The target was the TnpV protein from Eubacteriales: MGNPEENRNRTGKGTGEIPDLKLTARTDRFIGKYGRMREIYLREHEPVFYSRLVLDEKIYPYLIETEQKVQERMDHILPELMEEAGIQEGGKYSNSTDWIERMEKLRRAAEKQAVRELVYC

The starting antibody Fv, numbered sequentially along each chain, was: VH: QVQLQQSGPRLVRPSQTLSLTCAISGDSVSTRGNAWSWIRQSPSRGLEWLGRTIYLTRWRNDYAVSVKSRITVNPDTSRNQFTLQLNSVTPEDTALYYCARSRERFNEDYFDYWGQGTLVTVSS VL: QSALTQPASVSGSPGQSITISCTGTSSDVGELNDVSWYQQHPDKAPKVLLYDVSKRPSGVSSRFSGSKSGNTASLTISGLQAEDQADYHCSSEAYFITLVFGGGTKLTVL

Folding the sequences together gives this model.
Amino acid sequence: MGNPEENRNRTGKGTGEIPDLKLTARTDRFIGKYGRMREIYLREHEPVFYSRLVLDEKIYPYLIETEQKVQERMDHILPELMEEAGIQEGGKYSNSTDWIERMEKLRRAAEKQAVRELVYC
Amino acid sequence: QVQLQQSGPRLVRPSQTLSLTCAISGDSVSTRGNAWSWIRQSPSRGLEWLGRTIYLTRWRNDYAVSVKSRITVNPDTSRNQFTLQLNSVTPEDTALYYCARSRERFNEDYFDYWGQGTLVTVSS
Amino acid sequence: QSALTQPASVSGSPGQSITISCTGTSSDVGELNDVSWYQQHPDKAPKVLLYDVSKRPSGVSSRFSGSKSGNTASLTISGLQAEDQADYHCSSEAYFITLVFGGGTKLTVL
């Protein structure tokens, strides 16, 4: 709902230099779980940097980018974990409960690694 | 068999640095995805995880918020060991200190091997 | 103040089942995702009983089982034996990176 490209480009522009309108032309952009985690971390551990982003009106695009980087990083880690654990994508066609449980375990491992690299750094 | 052998002083003066070493046999401190933690235990606070060092794509250290400003955990690949340094100690740091391993590559975050424990007293 | 609350003590008789609870007390631990349970006998290091709420490592008796509901995890010991007299600790992930332990529960077998 709503058209962020229309409102952000001309009359509503005061938010700075972030070109997120071009990126959101494809999907909704939002801060998400990992962006929120990054904001909390910055407030507690990097307050000068956080304040600068706020004052420069760059905080929201920064947190949106963090969310996207974490998602992309997880997508790269997961195949690595599957190979190391000896799990193949073909196994999901068996609909085995064991395969589903192992995959969720690996997805969480990828999540932890990506968060450690990109959110709590 | 994996074994963790601890060493270090048992008495430390307030304001000094507590240093402990955990020597590893049967595994390598640099084994990808194995985490090497320090955990302490006292009657008043129970078990407390302090921090860890882990190698995945690079070395990474993670520390409990309560001690983050004072703690360093370092791997030593040449001696196959890892160390704890806790700066500016007070009597509240008196505890039984353990080192421990966990295999975190596949999200199996339990401690499967523990050192023998070192009781450290912080007192003038 | 521990972020995880356990009862200070519980007791039971041989052959009974007992349950030890572990409840998150801060928003930082939330739904208790990666809960582990450790048994500790006097003068010994803790030994893992369960990880990931309910999974048993090789060599751990099936008398130990785990569950979670909302913000509370539970360890159940069935067929209680004298050797089960020990301290029991829960742990969970906090802040996605760090581990926290509960205050511990002393189990007495009467």

Every structure and every shift in binding here came from prediction, not from experiment.

## Trial 1: VL 95 and 97

We began with VL p.Tyr95Ser/p.Ile97Glu, which was predicted to bind worse than the starting design, our first template. In CDR-L3, Tyr95 had only grazed target Tyr120, while Ile97 had rested against target Arg116 and Tyr120. The variant could not be placed reliably on the target. Replacing a nonpolar contact with a charge may have hurt, but the two mutations could not be separated.

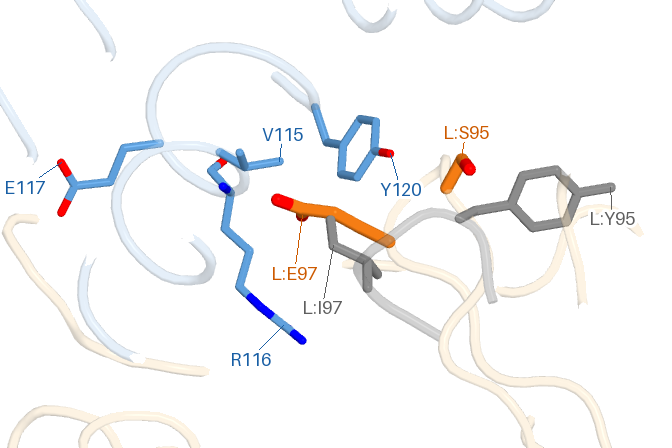
VL p.Tyr95Ser/p.Ile97Glu, with old side chains gray, new ones orange, and target Val115, Arg116, Glu117 and Tyr120 blue. Dashes in these pictures mark polar contacts in a single prediction; the discussion ignores those that don't recur across predictions.

## Trial 2: VH 60

VH p.Arg60Trp left predicted binding about the same. Arg60, in CDR-H2, had hydrogen-bonded to the backbone of target Arg116 and Tyr120, while holding its positive charge close to that of Arg116. Tryptophan lay against target Arg116 and Glu117, and VH Asp62 gained a salt bridge to that arginine. Relief from repulsion perhaps offset the lost hydrogen bonds. The template stayed.

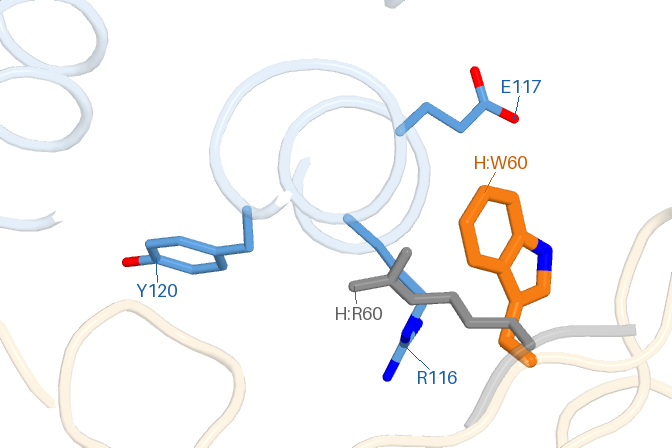
VH p.Arg60Trp beside target Arg116, Glu117 and Tyr120.

## Trial 3: VH 105

With VH p.Arg105Ser, the antibody was predicted to bind worse. This CDR-H3 arginine had formed salt bridges with target Glu80 and Glu84, leaned on Leu81 and hydrogen-bonded to Gln113. No dependable model of the new complex emerged, but a short, neutral serine presumably could not replace that reach or charge.

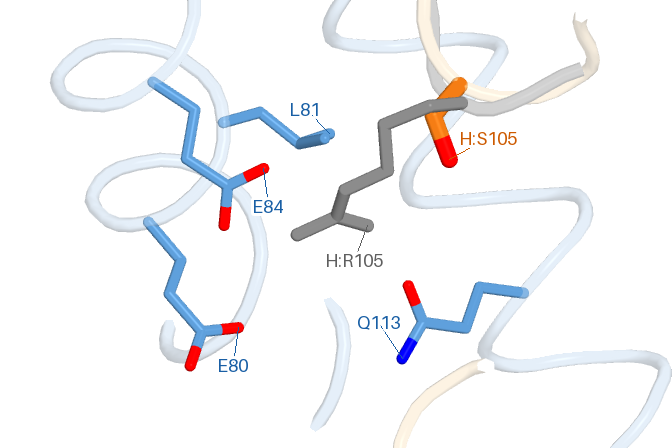
VH p.Arg105Ser, overlaid on the template's pose, with target Glu80, Leu81, Glu84 and Gln113.

## Trial 4: VH 56 and 106

Next came VH p.Leu56His/p.Phe106Leu, predicted to bind about as well as the template. Histidine gave up the CDR-H2 contact with target Gln113. In CDR-H3, Phe106 had nestled among target Leu81, Glu84, Ala85 and Leu106, whereas leucine merely brushed target Lys105. The antibody shifted, however, bringing VL Leu32 against target Met37 and Glu111, which may have compensated. Neither mutation was kept.

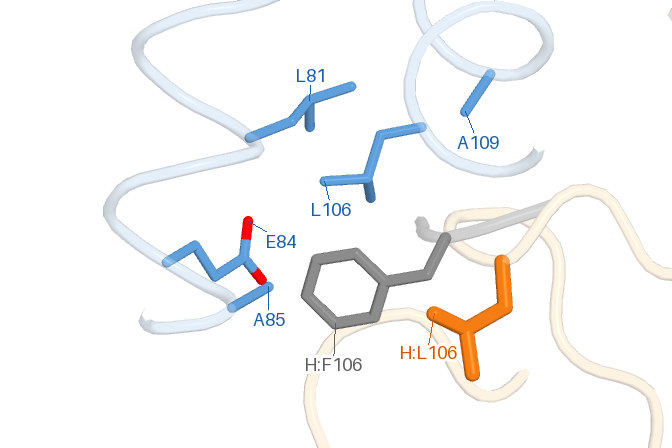
VH p.Phe106Leu with target Leu81, Glu84, Ala85, Leu106 and Ala109.

## Trial 5: VL 96

The prediction for VL p.Phe96Pro was worse binding. The CDR-L3 phenylalanine had touched target Met37, Glu111, Lys112, Val115 and Tyr120. Proline offers less surface and restricts the backbone, and either could have mattered, though the variant's placement was too uncertain to tell.

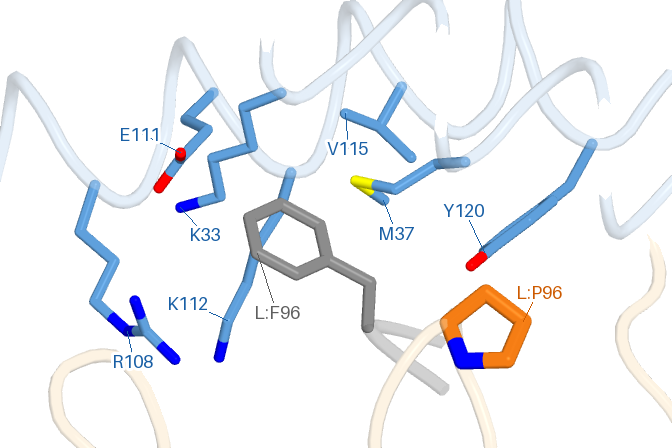
VL p.Phe96Pro, overlaid on the template's pose, near target Met37, Glu111, Lys112, Val115 and Tyr120.

## Trial 6: VH 60 and VL 96

Combining VH p.Arg60Trp/VL p.Phe96Met made no appreciable difference to predicted binding. Tryptophan sat as before, and methionine preserved the contacts with target Met37, Glu111 and Val115, though not Lys112 or Tyr120. Since tryptophan alone had also been neutral, a flexible nonpolar side chain seemed acceptable at VL 96. The starting design remained the template.

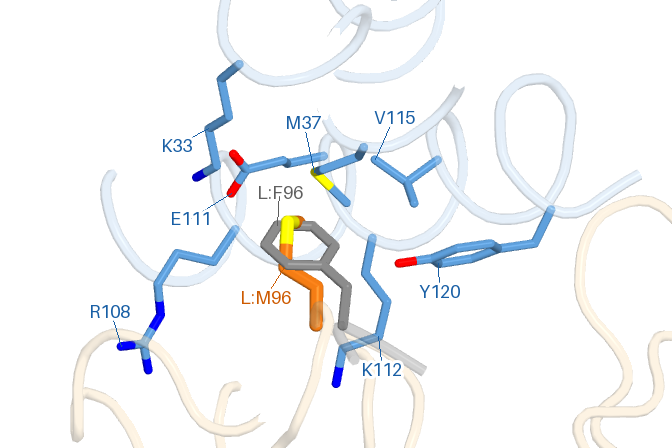
VL p.Phe96Met among target Met37, Glu111, Lys112, Val115 and Tyr120.

## Trial 7: VH 60 and VL 97

VH p.Arg60Phe/VL p.Ile97Leu was predicted to bind far better, and became the template. Phenylalanine lay against target Arg116 and Glu117 without the old charge repulsion. Leucine retained isoleucine's contacts with target Arg116 and Tyr120 and also reached Lys112. Around them, VH Ile54 met target Arg116, VH Asp62 formed a salt bridge with it, and VH Thr57 hydrogen-bonded to target Glu117.

Recall that tryptophan had also removed the repulsion and brought in VH Asp62, with no net benefit. A better fit around target Arg116 was therefore a plausible explanation, but neither mutation could claim it alone.

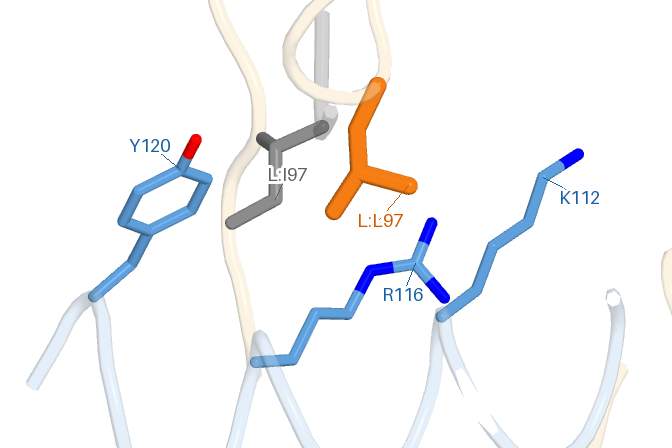
VL p.Ile97Leu with target Lys112, Arg116 and Tyr120.

## Trial 8: VH 57 and VL 96

Better binding was predicted for VH p.Thr57Asn/VL p.Phe96Met, and both were carried forward. In CDR-H2, asparagine kept threonine's hydrogen bond to target Glu117 without its packing. VL Phe96 had by now been touching target Met37 and Tyr120; methionine settled against target Tyr41, His45 and Tyr120. These were different partners from those in trial 6, so its value may have depended on its surroundings, although the asparagine could equally have contributed.

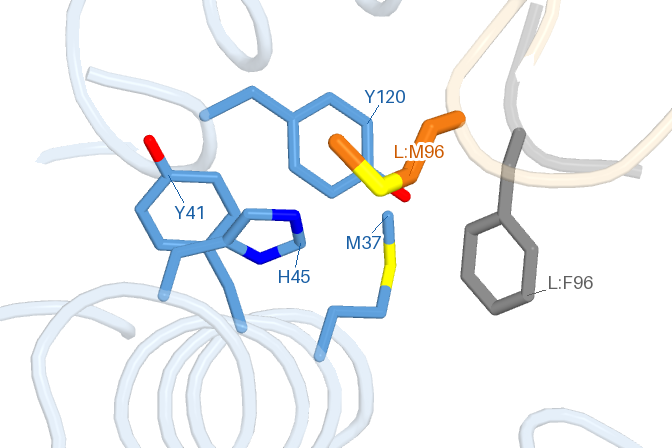
VL p.Phe96Met beside target Met37, Tyr41, His45 and Tyr120.

## Trial 9: VH 57 and 60

The CDR-H2 pair VH p.Asn57Ser/p.Phe60Trp was predicted to bind far worse. Serine lost the hydrogen bond to target Glu117 and only skimmed that residue and Gln113. Tryptophan kept the same partners as phenylalanine, while VL Asp34 lost a salt bridge to target Lys112. The missing bonds, the bulkier ring or both may have been responsible, and the pair was dropped.

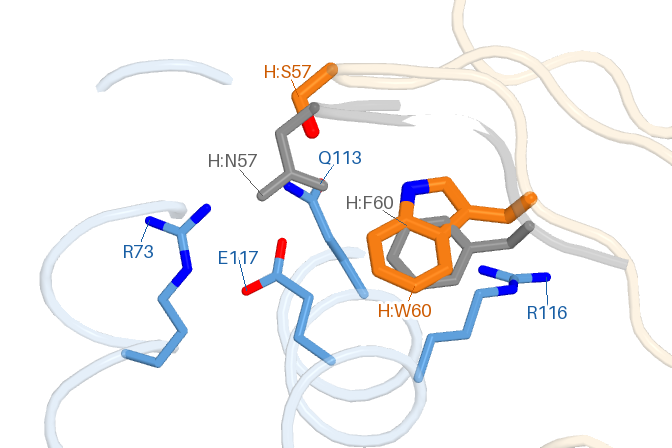
VH p.Asn57Ser/p.Phe60Trp with target Arg73, Gln113, Arg116 and Glu117.

## Trial 10: VL 95

On its own, VL p.Tyr95Arg gave a design predicted to bind better, which became the template. The tyrosine had been resting on target Ile40 and hydrogen-bonding to Glu44. Arginine formed a salt bridge with that glutamate, suggesting that a complementary charge suited this spot better than a ring. Contacts also moved elsewhere: VH Asn107 gained a backbone hydrogen bond with target Lys105, while VL Asp34 lost its salt bridges to target Arg108 and Lys112.

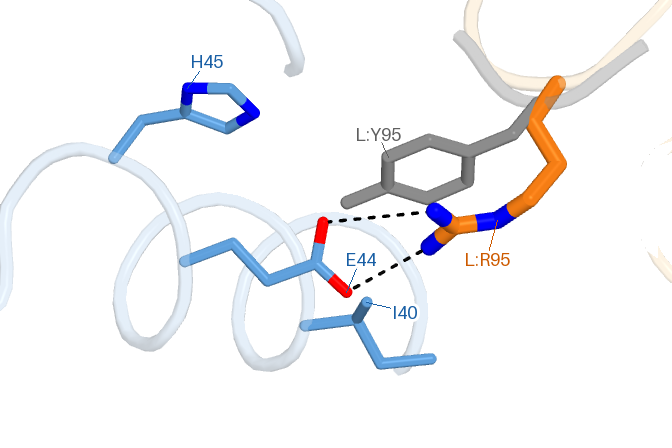
VL p.Tyr95Arg near target Ile40, Glu44 and His45.

## Trial 11: VH 104 and VL 96

For VH p.Glu104Tyr/VL p.Met96Tyr, predicted binding was far worse. In CDR-H3, Glu104 had paired with the charge of target Arg116; tyrosine simply lay against that residue and Lys112. VH Asp109 and VL Glu93 also lost salt bridges. The VL tyrosine kept methionine's partners and added a hydrogen bond to target Glu44. Lost charge pairing looked the likelier cause, though neither mutation was tried alone.

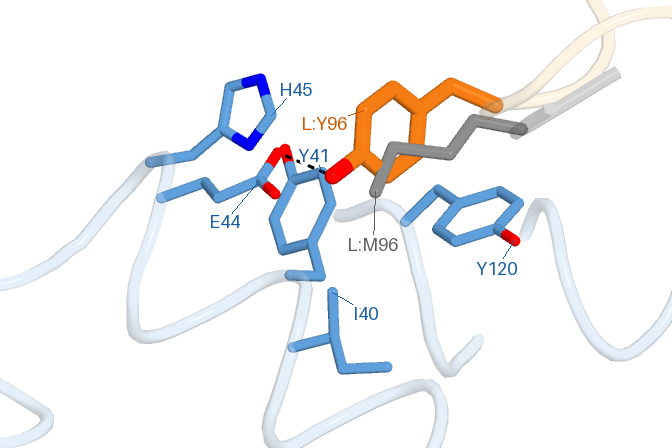
VL p.Met96Tyr with target Ile40, Tyr41, Glu44, His45 and Tyr120.

## Trial 12: VL 95

VL p.Arg95Phe was predicted to bind worse, so arginine stayed. The salt bridge to target Glu44 disappeared, and phenylalanine found no lasting partner. That agreed with trial 10: the glutamate seemed to favor a positive neighbor, and this ring lacked even tyrosine's hydroxyl.

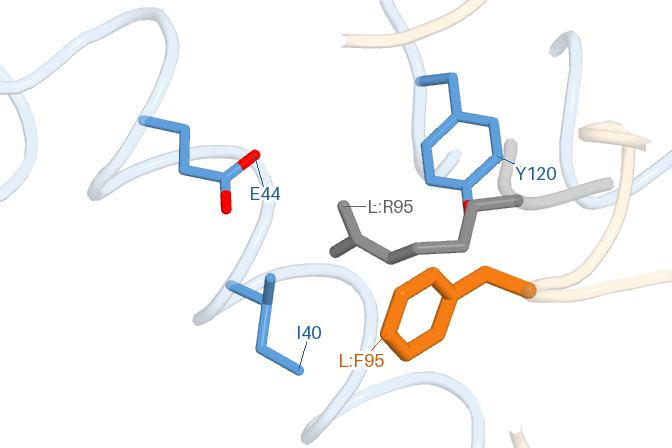
VL p.Arg95Phe beside target Ile40, Glu44 and Tyr120.

## Trial 13: VL 52

Over in CDR-L2, VL p.Asp52Thr led to far worse predicted binding. Aspartate had formed a salt bridge with target Lys105, whereas neutral threonine made no consistent contact. VH Asn107 also lost its backbone hydrogen bond with that lysine and its packing against target Arg108 and Ala109. The aspartate may thus have helped seat CDR-H3 as well.

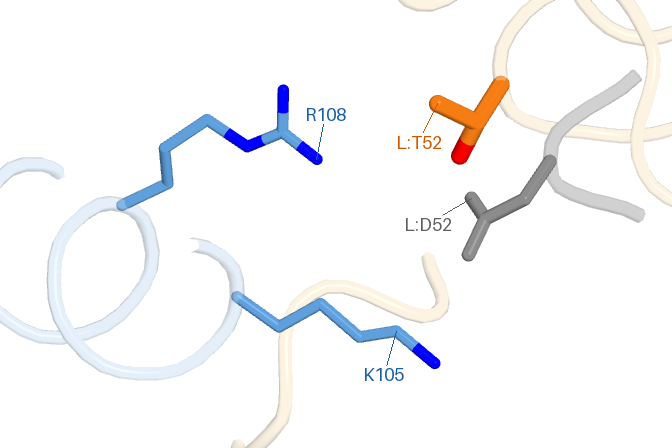
VL p.Asp52Thr with target Lys105 and Arg108.

## Trial 14: VL 96

With VL p.Met96Pro, the antibody was predicted to bind far worse. Proline touched target Met37 and Tyr120 but gave up Tyr41 and His45, and VH Asn107 lost contacts with target Lys105, Arg108 and Lys112. Proline had now been unfavorable in two templates, probably because it was too short or too constraining for this loop.

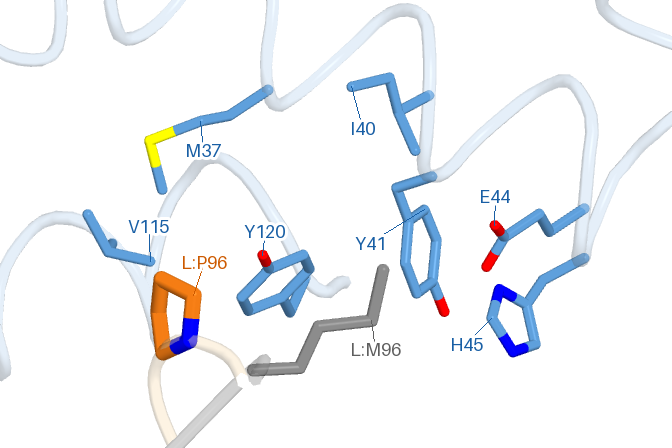
VL p.Met96Pro among target Met37, Tyr41, His45 and Tyr120.

## What the predictions favored

The best design was the template from trial 10, predicted to bind far better than the start, with a confidently modelled interface. It carried VH p.Thr57Asn/p.Arg60Phe and VL p.Tyr95Arg/p.Phe96Met/p.Ile97Leu.

Its sequence was: VH: QVQLQQSGPRLVRPSQTLSLTCAISGDSVSTRGNAWSWIRQSPSRGLEWLGRTIYLNRWFNDYAVSVKSRITVNPDTSRNQFTLQLNSVTPEDTALYYCARSRERFNEDYFDYWGQGTLVTVSS VL: QSALTQPASVSGSPGQSITISCTGTSSDVGELNDVSWYQQHPDKAPKVLLYDVSKRPSGVSSRFSGSKSGNTASLTISGLQAEDQADYHCSSEARMLTLVFGGGTKLTVL

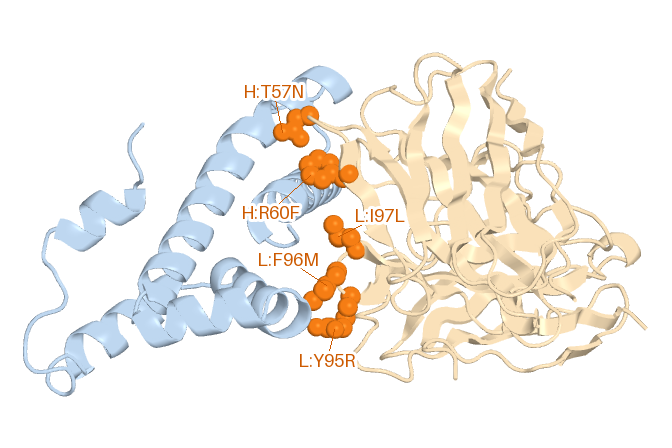
The final complex, with the target pale blue, the binder pale orange and side chains differing from the start as orange spheres.

So what did this largely helical site want? The predictions favored matched charges. Acidic VL Asp52 faced target Lys105, VH Asp62 and Glu104 faced target Arg116, and VH Asp109 and VL Glu93 faced target Lys112. Arginines at VH 105 and VL 95 answered target Glu84 and Glu44, respectively.

They also favored nonpolar packing around target Arg116 and Tyr120, with phenylalanine at VH 60 alongside leucine at VL 97. Methionine at VL 96 went with a hydrogen-bonding asparagine at VH 57, and each of these pairs showed its benefit only as a pair. VH Phe106 and Asn107 supplied further packing, although a variant lacking that ring held its own.

The things to avoid, on these predictions, were proline at VL 96, neutral replacements for the charges at VL 52, VL 95, VH 105 and probably VH 104, and serine at VH 57 combined with tryptophan at VH 60.